The starting design was a 65-residue, three-helix minibinder set against a largely helical surface of YizB, a putative DNA-binding protein from Actinomycetes. All structures and binding outcomes described here were computed rather than measured.

Target sequence: MTAERDPWASQLRKGVLELAVLGLLADGPRYGSALVDELAGRPALAISPGTVYPLLARLAKGALVHTTWQESPVGPPRKYYALTDAGRTRLIDMAAAYRAVSHDLTDLLKDLPR

Starting design: HSEEEERDEKIAEALKELARRLKKRFKSPEMREAVLRFLIAEAAELLPEKKARETARWLERFLRQ

Folding the sequences together gives this model.
Amino acid sequence: MTAERDPWASQLRKGVLELAVLGLLADGPRYGSALVDELAGRPALAISPGTVYPLLARLAKGALVHTTWQESPVGPPRKYYALTDAGRTRLIDMAAAYRAVSHDLTDLLKDLPR
Amino acid sequence: HSEEEERDEKIAEALKELARRLKKRFKSPEMREAVLRFLIAEAAELLPEKKARETARWLERFLRQ
């Protein structure tokens, strides 16, 4: 298993990462650290913490998520991230596109030799 | 003429054929951009970097017409 880090491939996965983050927020707000932990447990996505936080900042700037700070009695304050109405619309659209790509590509490639 | 190169070509052609089918199905620029981004992600997943990059450039030109 090579651990090659390919900045080009990482840039190309932005759409998949955006869908994953929006999808994790669909059930309710999450701390940024919880999103990182959830994504790290999914090796097929190959997502690093250094990729997730810049994405979260961009989503907030684009009004797809909003943030609140919560004070912690035992550590520094933490940001919660939650979907906006625009974020939910974006999630629905991206999920439809992903399902079409994923389903049809699996069918088109099923007969390729391994 | 390696088996890997033949497999890579078949994958690239499948991605292009999928782009043709999905361009007919999804007409709005927003949906075509979403399809494009996911096809580029699949190219990066399935193909070596040089071939993935070539395929991605073709997909961009095709879906943004």
């Amino acid at each position: 298993m090579t651990a090659e880090r390919d900045p080009w491939a990482s840039q190309l996965r932005k759409g998949v990462l955006e869908l994953a983050v929006l999808g994790l927020l669909a059930d309710g707000p999450r701390y940024g650290s919880a999103l990182v932990d959830e994504l790290a447990g999914r090796p097929a996505l190959a997502i690093s913490p250094g990729t997730v936080y810049p994405l979260l900042a961009r989503l907030a700037k684009g009004a797809l998520v909003h943030t609140t700070w919560q004070e912690s009695p035992v550590g520094p304050p933490r940001k919660y991230y939650a979907l906006t109405d625009a974020g939910r619309t974006r999630l629905i659209d991206m999920a439809a596109a992903y399902r079409a790509v994923s389903h049809d590509l699996t069918d088109l490639l099923k007969d390729l030799p391994r | 003429h390696s088996e890997e190169e033949e497999r890579d070509e078949k994958i690239a052609e499948a991605l292009k054929e999928l782009a043709r089918r999905l361009k007919k199905r999804f007409k709005s620029p927003e949906m075509r951009e979403a399809v494009l981004r996911f096809l580029i992600a699949e190219a990066a997943e399935l193909l070596p970097e040089k071939k993935a990059r070539e395929t991605a450039r073709w997909l961009e030109r095709f879906l943004r017409q």

Binder helix 1 lay along the target's C-terminal region, with I11, A14, L15, L18 and L22 covering a mostly nonpolar strip from target A100 to L112. In helix 2, binder F38 reached between the target's N-terminal and C-terminal helices, while in helix 3, binder R53 rested on target W8. Each variant was built from and compared with the best design so far, termed the template.

## Variant 1

The predicted outcome of R21K+F26V+A44E was a large loss of affinity. In the template, loop residue F26 covered target A100, while R21 and A44 grazed target L108 and W8, respectively. The variant could not be placed reliably on the target. Removing an aromatic ring or adding a charge beside W8 may have been costly, but the effects were not separated.

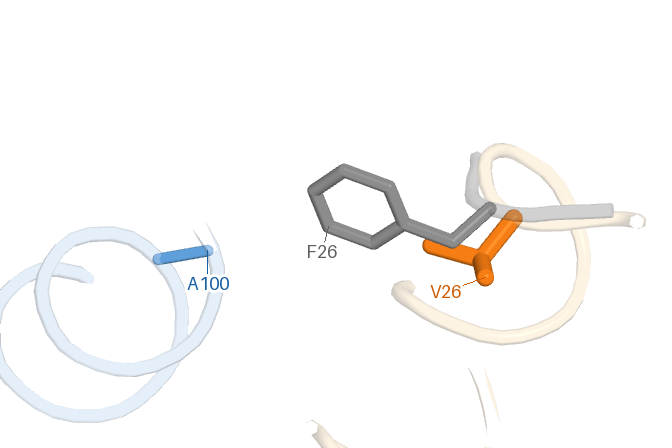
F26V overlaid on the template pose near target A100, with the old side chain in gray, the new one in orange and the target in blue. These views use one predicted model apiece and draw its polar contacts as dashes; only those that persist from model to model count as bonds in the text.

## Variant 2

I40V gave a worse predicted binder. I40, in helix 2, had contacted target L12, and no dependable binding mode emerged with valine. Valine is one carbon smaller, which may matter where this position touches the target.

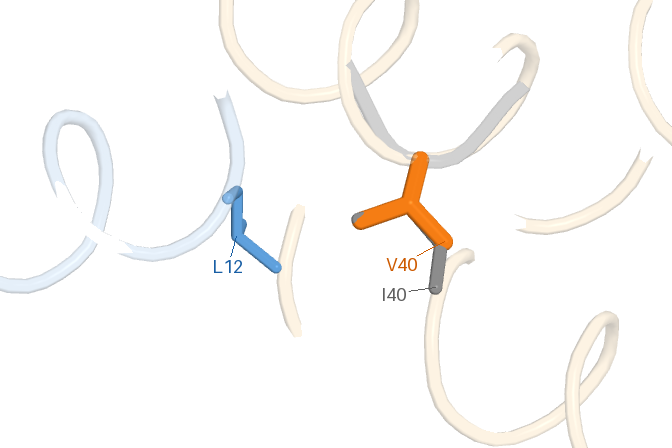
I40V overlaid on the template pose beside target L12.

## Variant 3

The F38S variant was predicted to bind less strongly than the template. The F38 ring had nestled among target G15, V16, M94, A97, Y98 and V101. The variant's placement was uncertain, but a small, polar serine would probably leave this hydrophobic pocket unfilled.

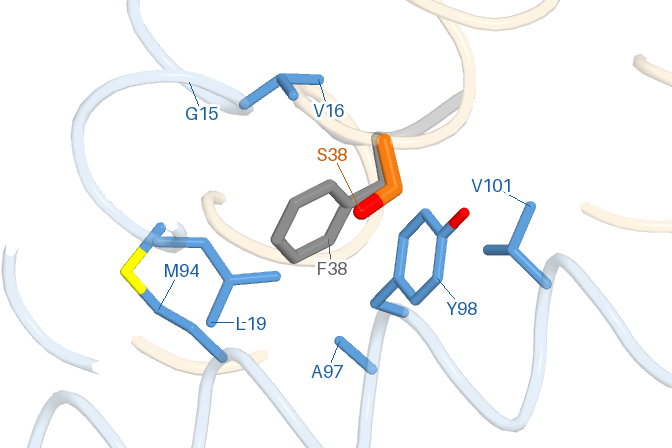
F38S among target V16, L19, M94, Y98 and V101.

## Variant 4

With L22I, the modelled complex was likely looser than with the template. L22, in helix 1, had lain against target A100 and V101, and the variant had no well-defined position. Isoleucine branches closer to the backbone and may have fitted less well despite its equal size.

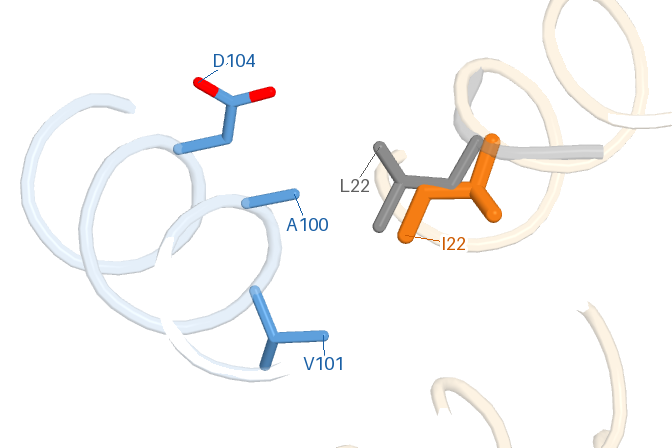
L22I overlaid on the template pose near target A100, V101 and D104.

## Variant 5

For R21H+L39F, computed affinity declined sharply. R21 had only brushed target L108, whereas L39 in helix 2 sat against target V101. A bulkier phenylalanine could have crowded that site, although no reliable complex was obtained and a role for H21 could not be excluded.

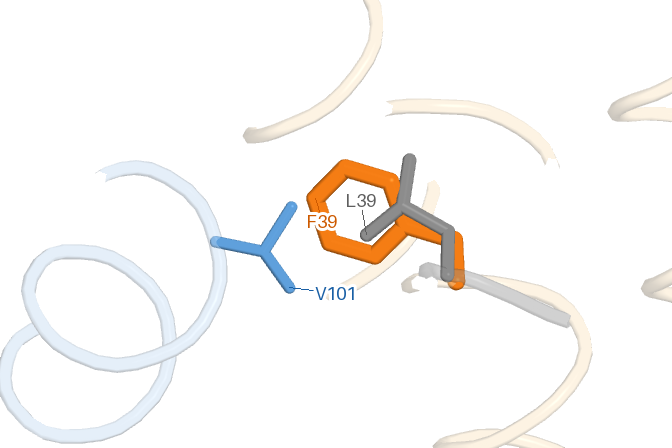
L39F overlaid on the template pose beside target V101.

## Variant 6

R7E made the binder inferior to the template in predicted binding. R7, early in helix 1, had made only marginal contact with target P113, and the variant could not be positioned with confidence. That marginal contact did not explain the cost of reversing the charge.

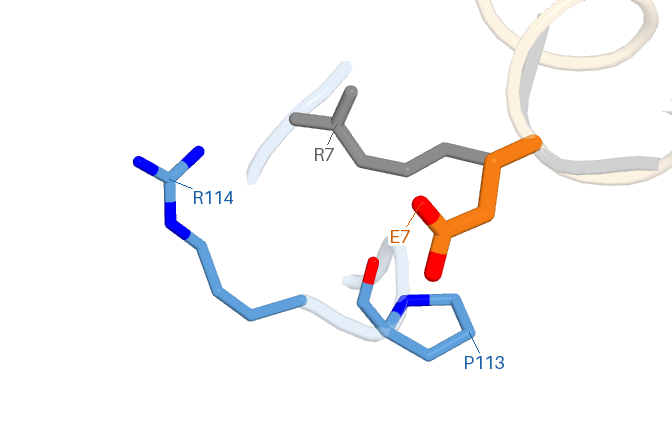
R7E overlaid on the template pose near target P113 and R114.

## Variant 7

For A41Y+L46I+R53F, the prediction was a loss of affinity. In helix 2, A41 had skimmed target L12 and L46 had skimmed L105 and L109, while R53 in helix 3 lay on target W8. Tyrosine may have been too large for the alanine site, but without a trustworthy pose the cause remained open.

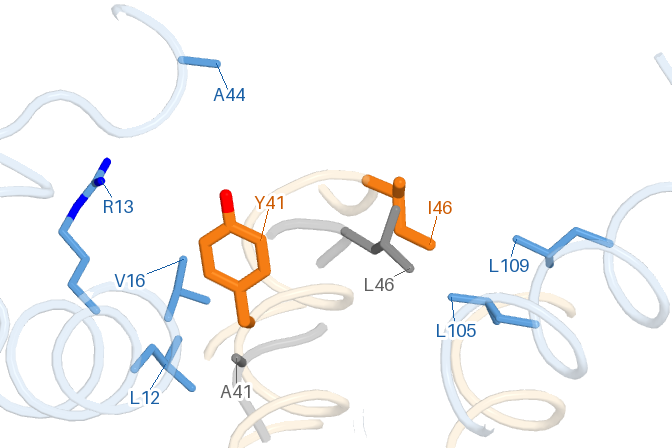
A41Y+L46I with target L12, R13, V16, L105 and L109.

## Variant 8

I11M+M31R produced a worse binder in the predictions. I11 had contacted target L112, and M31, in helix 2, target D93. Arginine might in principle pair with that aspartate, but no reliable complex was available to show such a pair or to single out either substitution.

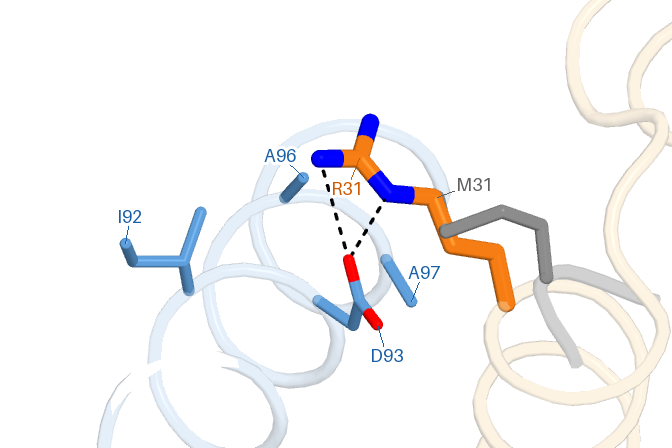
M31R near target I92, D93, A96 and A97.

## Variant 9

The I11H+L39F+R53M variant was expected to bind far less strongly than the template. The original side chains had met target L112, V101 and W8, respectively, and the new contacts could not be assigned. Both variants containing L39F fared very poorly, which cast suspicion on it without isolating its effect.

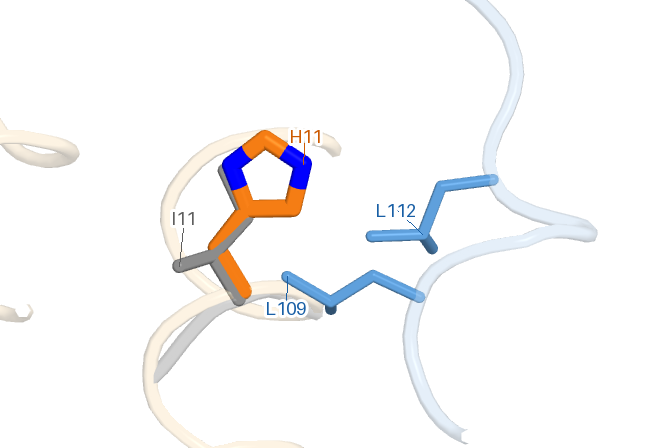
I11H overlaid on the template pose near target L109 and L112.

## Variant 10

With S2D+L18V+E49K, the modelled complex was likely much tighter than with the template. L18 had touched target V101, D104, L105 and L108, and the smaller V18 retained D104 and L105. In helix 3, K49 contacted target D6, whereas E49 had grazed W8. Position 2 had no persistent target contact before or after. Elsewhere, binder R21 settled onto target L108 and binder M31 onto target A97.

Valine may have let helix 1 seat differently, but no substitution could be credited alone. All three were carried into the new template.

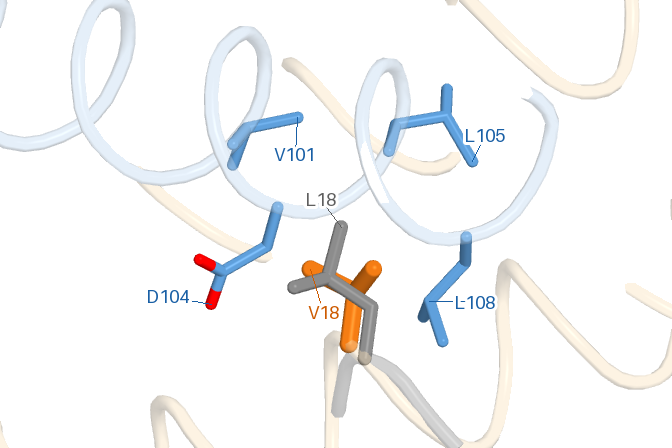
L18V among target V101, D104, L105 and L108.

## Variant 11

For E42L+R53N, predicted affinity fell steeply. L42, in helix 2, kept the contact that glutamate had made with target L105. In this template, R53 formed a salt bridge with target D6 and lay on W8, and the shorter, neutral asparagine did neither, a plausible source of the loss. Binder V18 gained target V101, but binder K10, F38 and K49 lost target L112, V101 and D6, respectively.

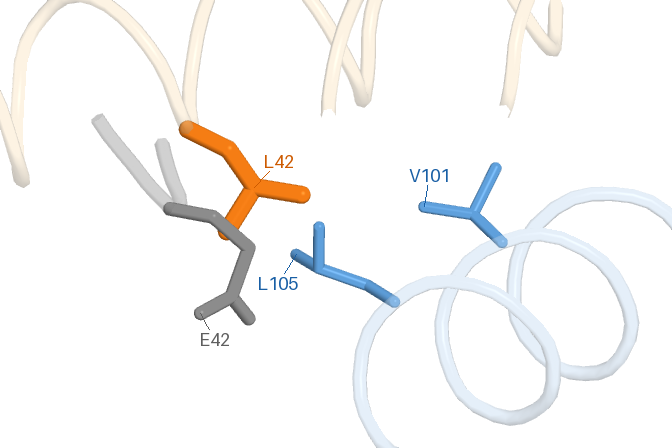
E42L beside target V101 and L105.

## Variant 12

R37P left the binder far inferior to the template in modelled binding. R37 had contacted target G15 and formed a salt bridge with E18, although it lay near the like-charged target R90. Proline only brushed target Q11 and L12 and, lacking a backbone NH, probably disturbed helix 2. Other contacts rearranged, with binder R21 gaining a salt bridge to target D104 while binder L22 and F26 left target A100.

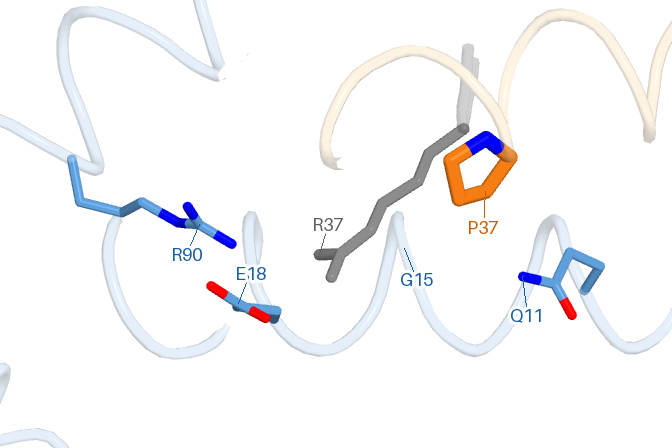
R37P near target Q11, G15, E18 and R90.

## Variant 13

The computed result of E17K was a loss of affinity. Both side chains at this helix 1 position touched target L108, but binder M31 lost target A97 and binder K49 lost target D6. The local contact offered no explanation, so the charge reversal may have acted indirectly.

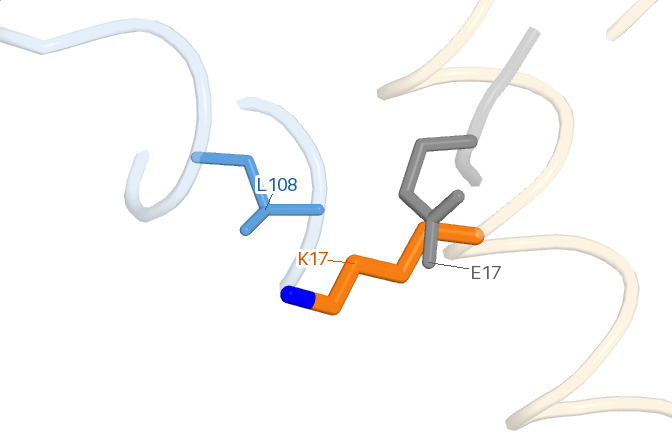
E17K beside target L108.

## Variant 14

A34L gave a better predicted binder. Alanine, in helix 2, had scarcely reached target A97, whereas leucine lay against target D93 and M94, presumably burying more nonpolar surface. Binder F38 exchanged target L19 for G15, and binder K49 lost target D6. A34L was retained in the template.

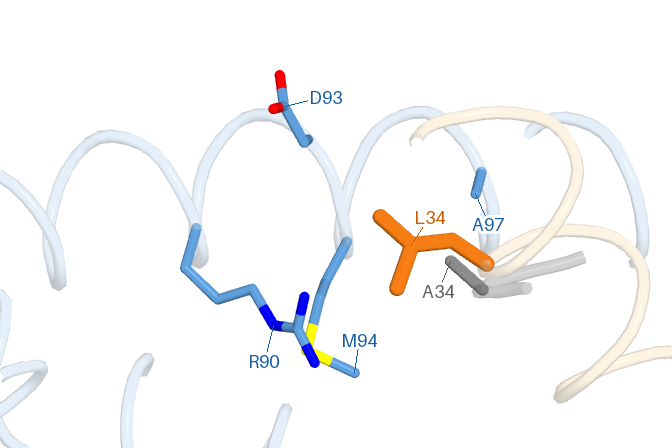
A34L among target R90, D93, M94 and A97.

## Variant 15

The I11M+L34V+I40Q variant was predicted to bind much less strongly than the template. M11 preserved the contact with target L112, while V34 kept target M94 but lost D93. Q40 met target L12, which I40 did not steadily touch in this template, and binder A14 lost target L108. Shorter reach at position 34 and a polar amide against a leucine could both have contributed.

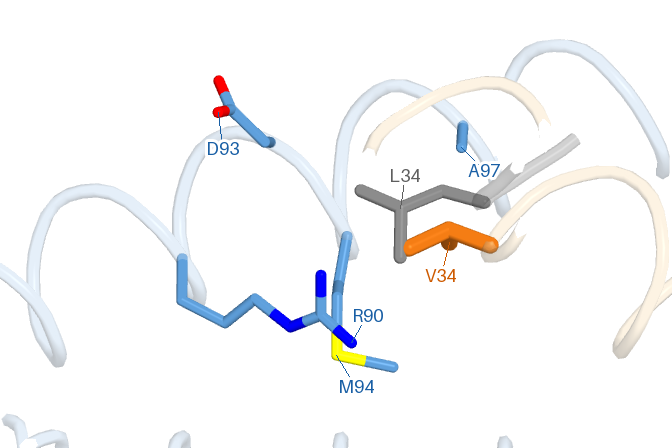
L34V among target R90, D93, M94 and A97.

## Variant 16

With M31Y+K49L, the predicted complex was likely looser than with the template. M31 had contacted target D93 and A97, whereas tyrosine lay on A96 and A97 and hydrogen-bonded to their backbone. L49 reached target D6 and W8, where K49 had made no lasting contact. Binder F38 and A44 gained target L19 and L12, respectively, but binder F26 lost target A100. The added contacts thus brought no net benefit, possibly because tyrosine displaced F26.

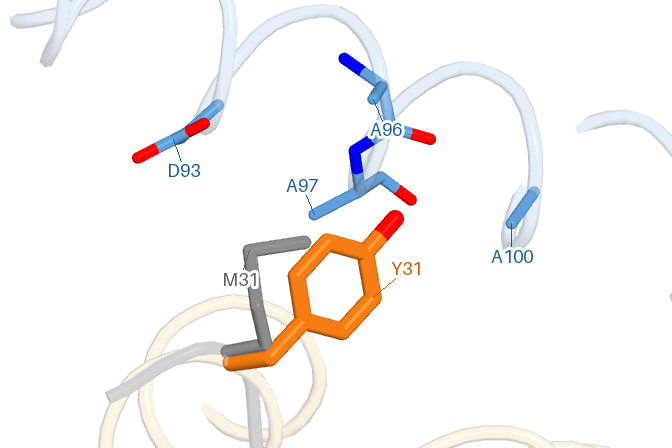
M31Y near target D93, A96, A97 and A100.

## Variant 17

For I40V, computed affinity held about steady, and the template was kept. Neither isoleucine nor valine made persistent target contact here. The same substitution had been unfavorable in the starting design, where I40 touched target L12, suggesting that its cost depended on whether the position was engaged.

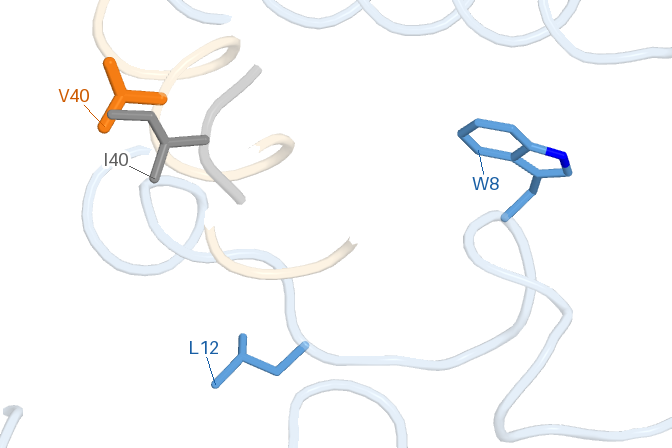
I40V near target W8 and L12.

## Variant 18

V18N made the binder far inferior to the template in predicted binding. V18 had rested on target D104 and L105, and no credible pose was found with asparagine. This polar side chain, which also favors helices poorly, was probably ill suited to the nonpolar face of helix 1.

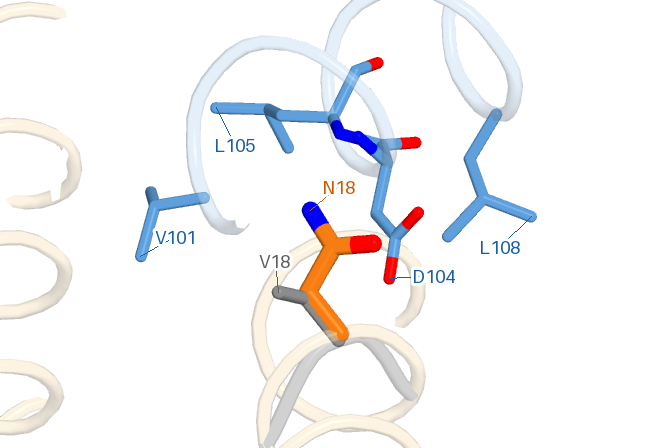
V18N overlaid on the template pose among target V101, D104, L105 and L108.

## Variant 19

The predicted outcome of R37M+K49E was a gain of affinity. M37 lay against target G15, giving up arginine's salt bridge with target E18 but also removing a positive charge near target R90. K49 had lacked a steady contact, and the restored E49 touched target W8, albeit close to the like-charged D6. Better packing may have outweighed the electrostatic costs, though the two contributions were not separated. Both substitutions were kept.

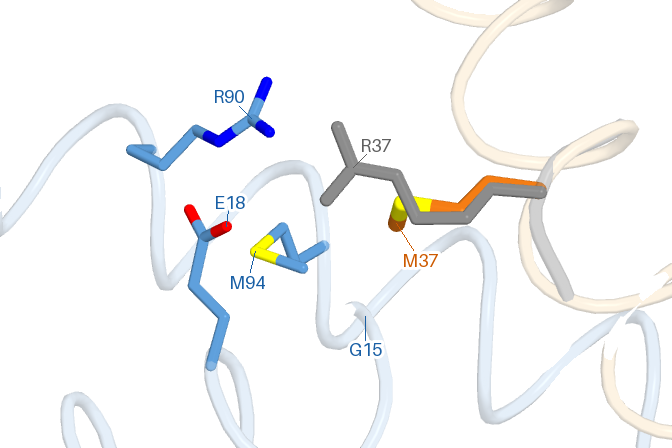
R37M near target G15, E18, R90 and M94.

## Final design and target preferences

Variant 19 was the best design overall and was predicted to bind far better than the start. It carried S2D+L18V+A34L+R37M, position 49 having returned to glutamate.

Final design: HDEEEERDEKIAEALKEVARRLKKRFKSPEMRELVLMFLIAEAAELLPEKKARETARWLERFLRQ

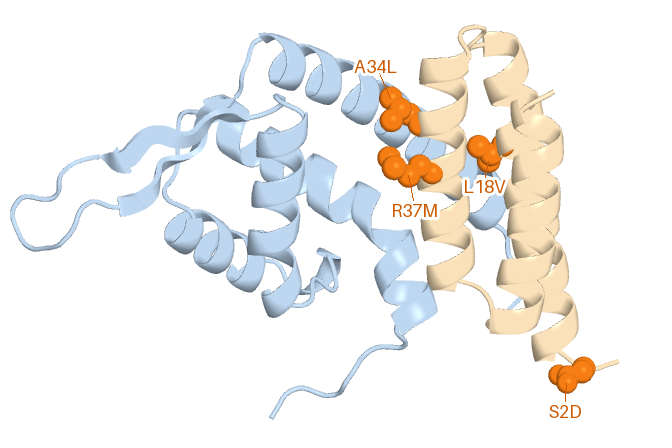
The final complex, with the target in pale blue, the binder in pale orange and side chains that differ from the start as orange spheres.

The final interface was modelled with confidence, and the predictions favored a mainly hydrophobic binding face. Binder I11, A14, L15, V18, L22 and F26 followed the target strip from A100 to L112, with leucine preferred to isoleucine at position 22 and valine strongly preferred to asparagine at 18. In helix 2, the favored side chains were an aromatic F38 in the pocket formed by target V16, L19, M94, A97, Y98 and V101, a leucine at 34 to reach target D93 and M94, and, alongside E49, a methionine at 37 over target G15. At the edge, binder E45 formed a salt bridge with target R13, and binder A44, E49, A52 and R53 surrounded target W8.

The predictions argued against small polar residues at binder positions 18 and 38, proline at 37, and charge reversal at 7 or 17. Replacing I11, F26, M31, L39 or R53 was also disfavored, although that evidence came only from combined substitutions.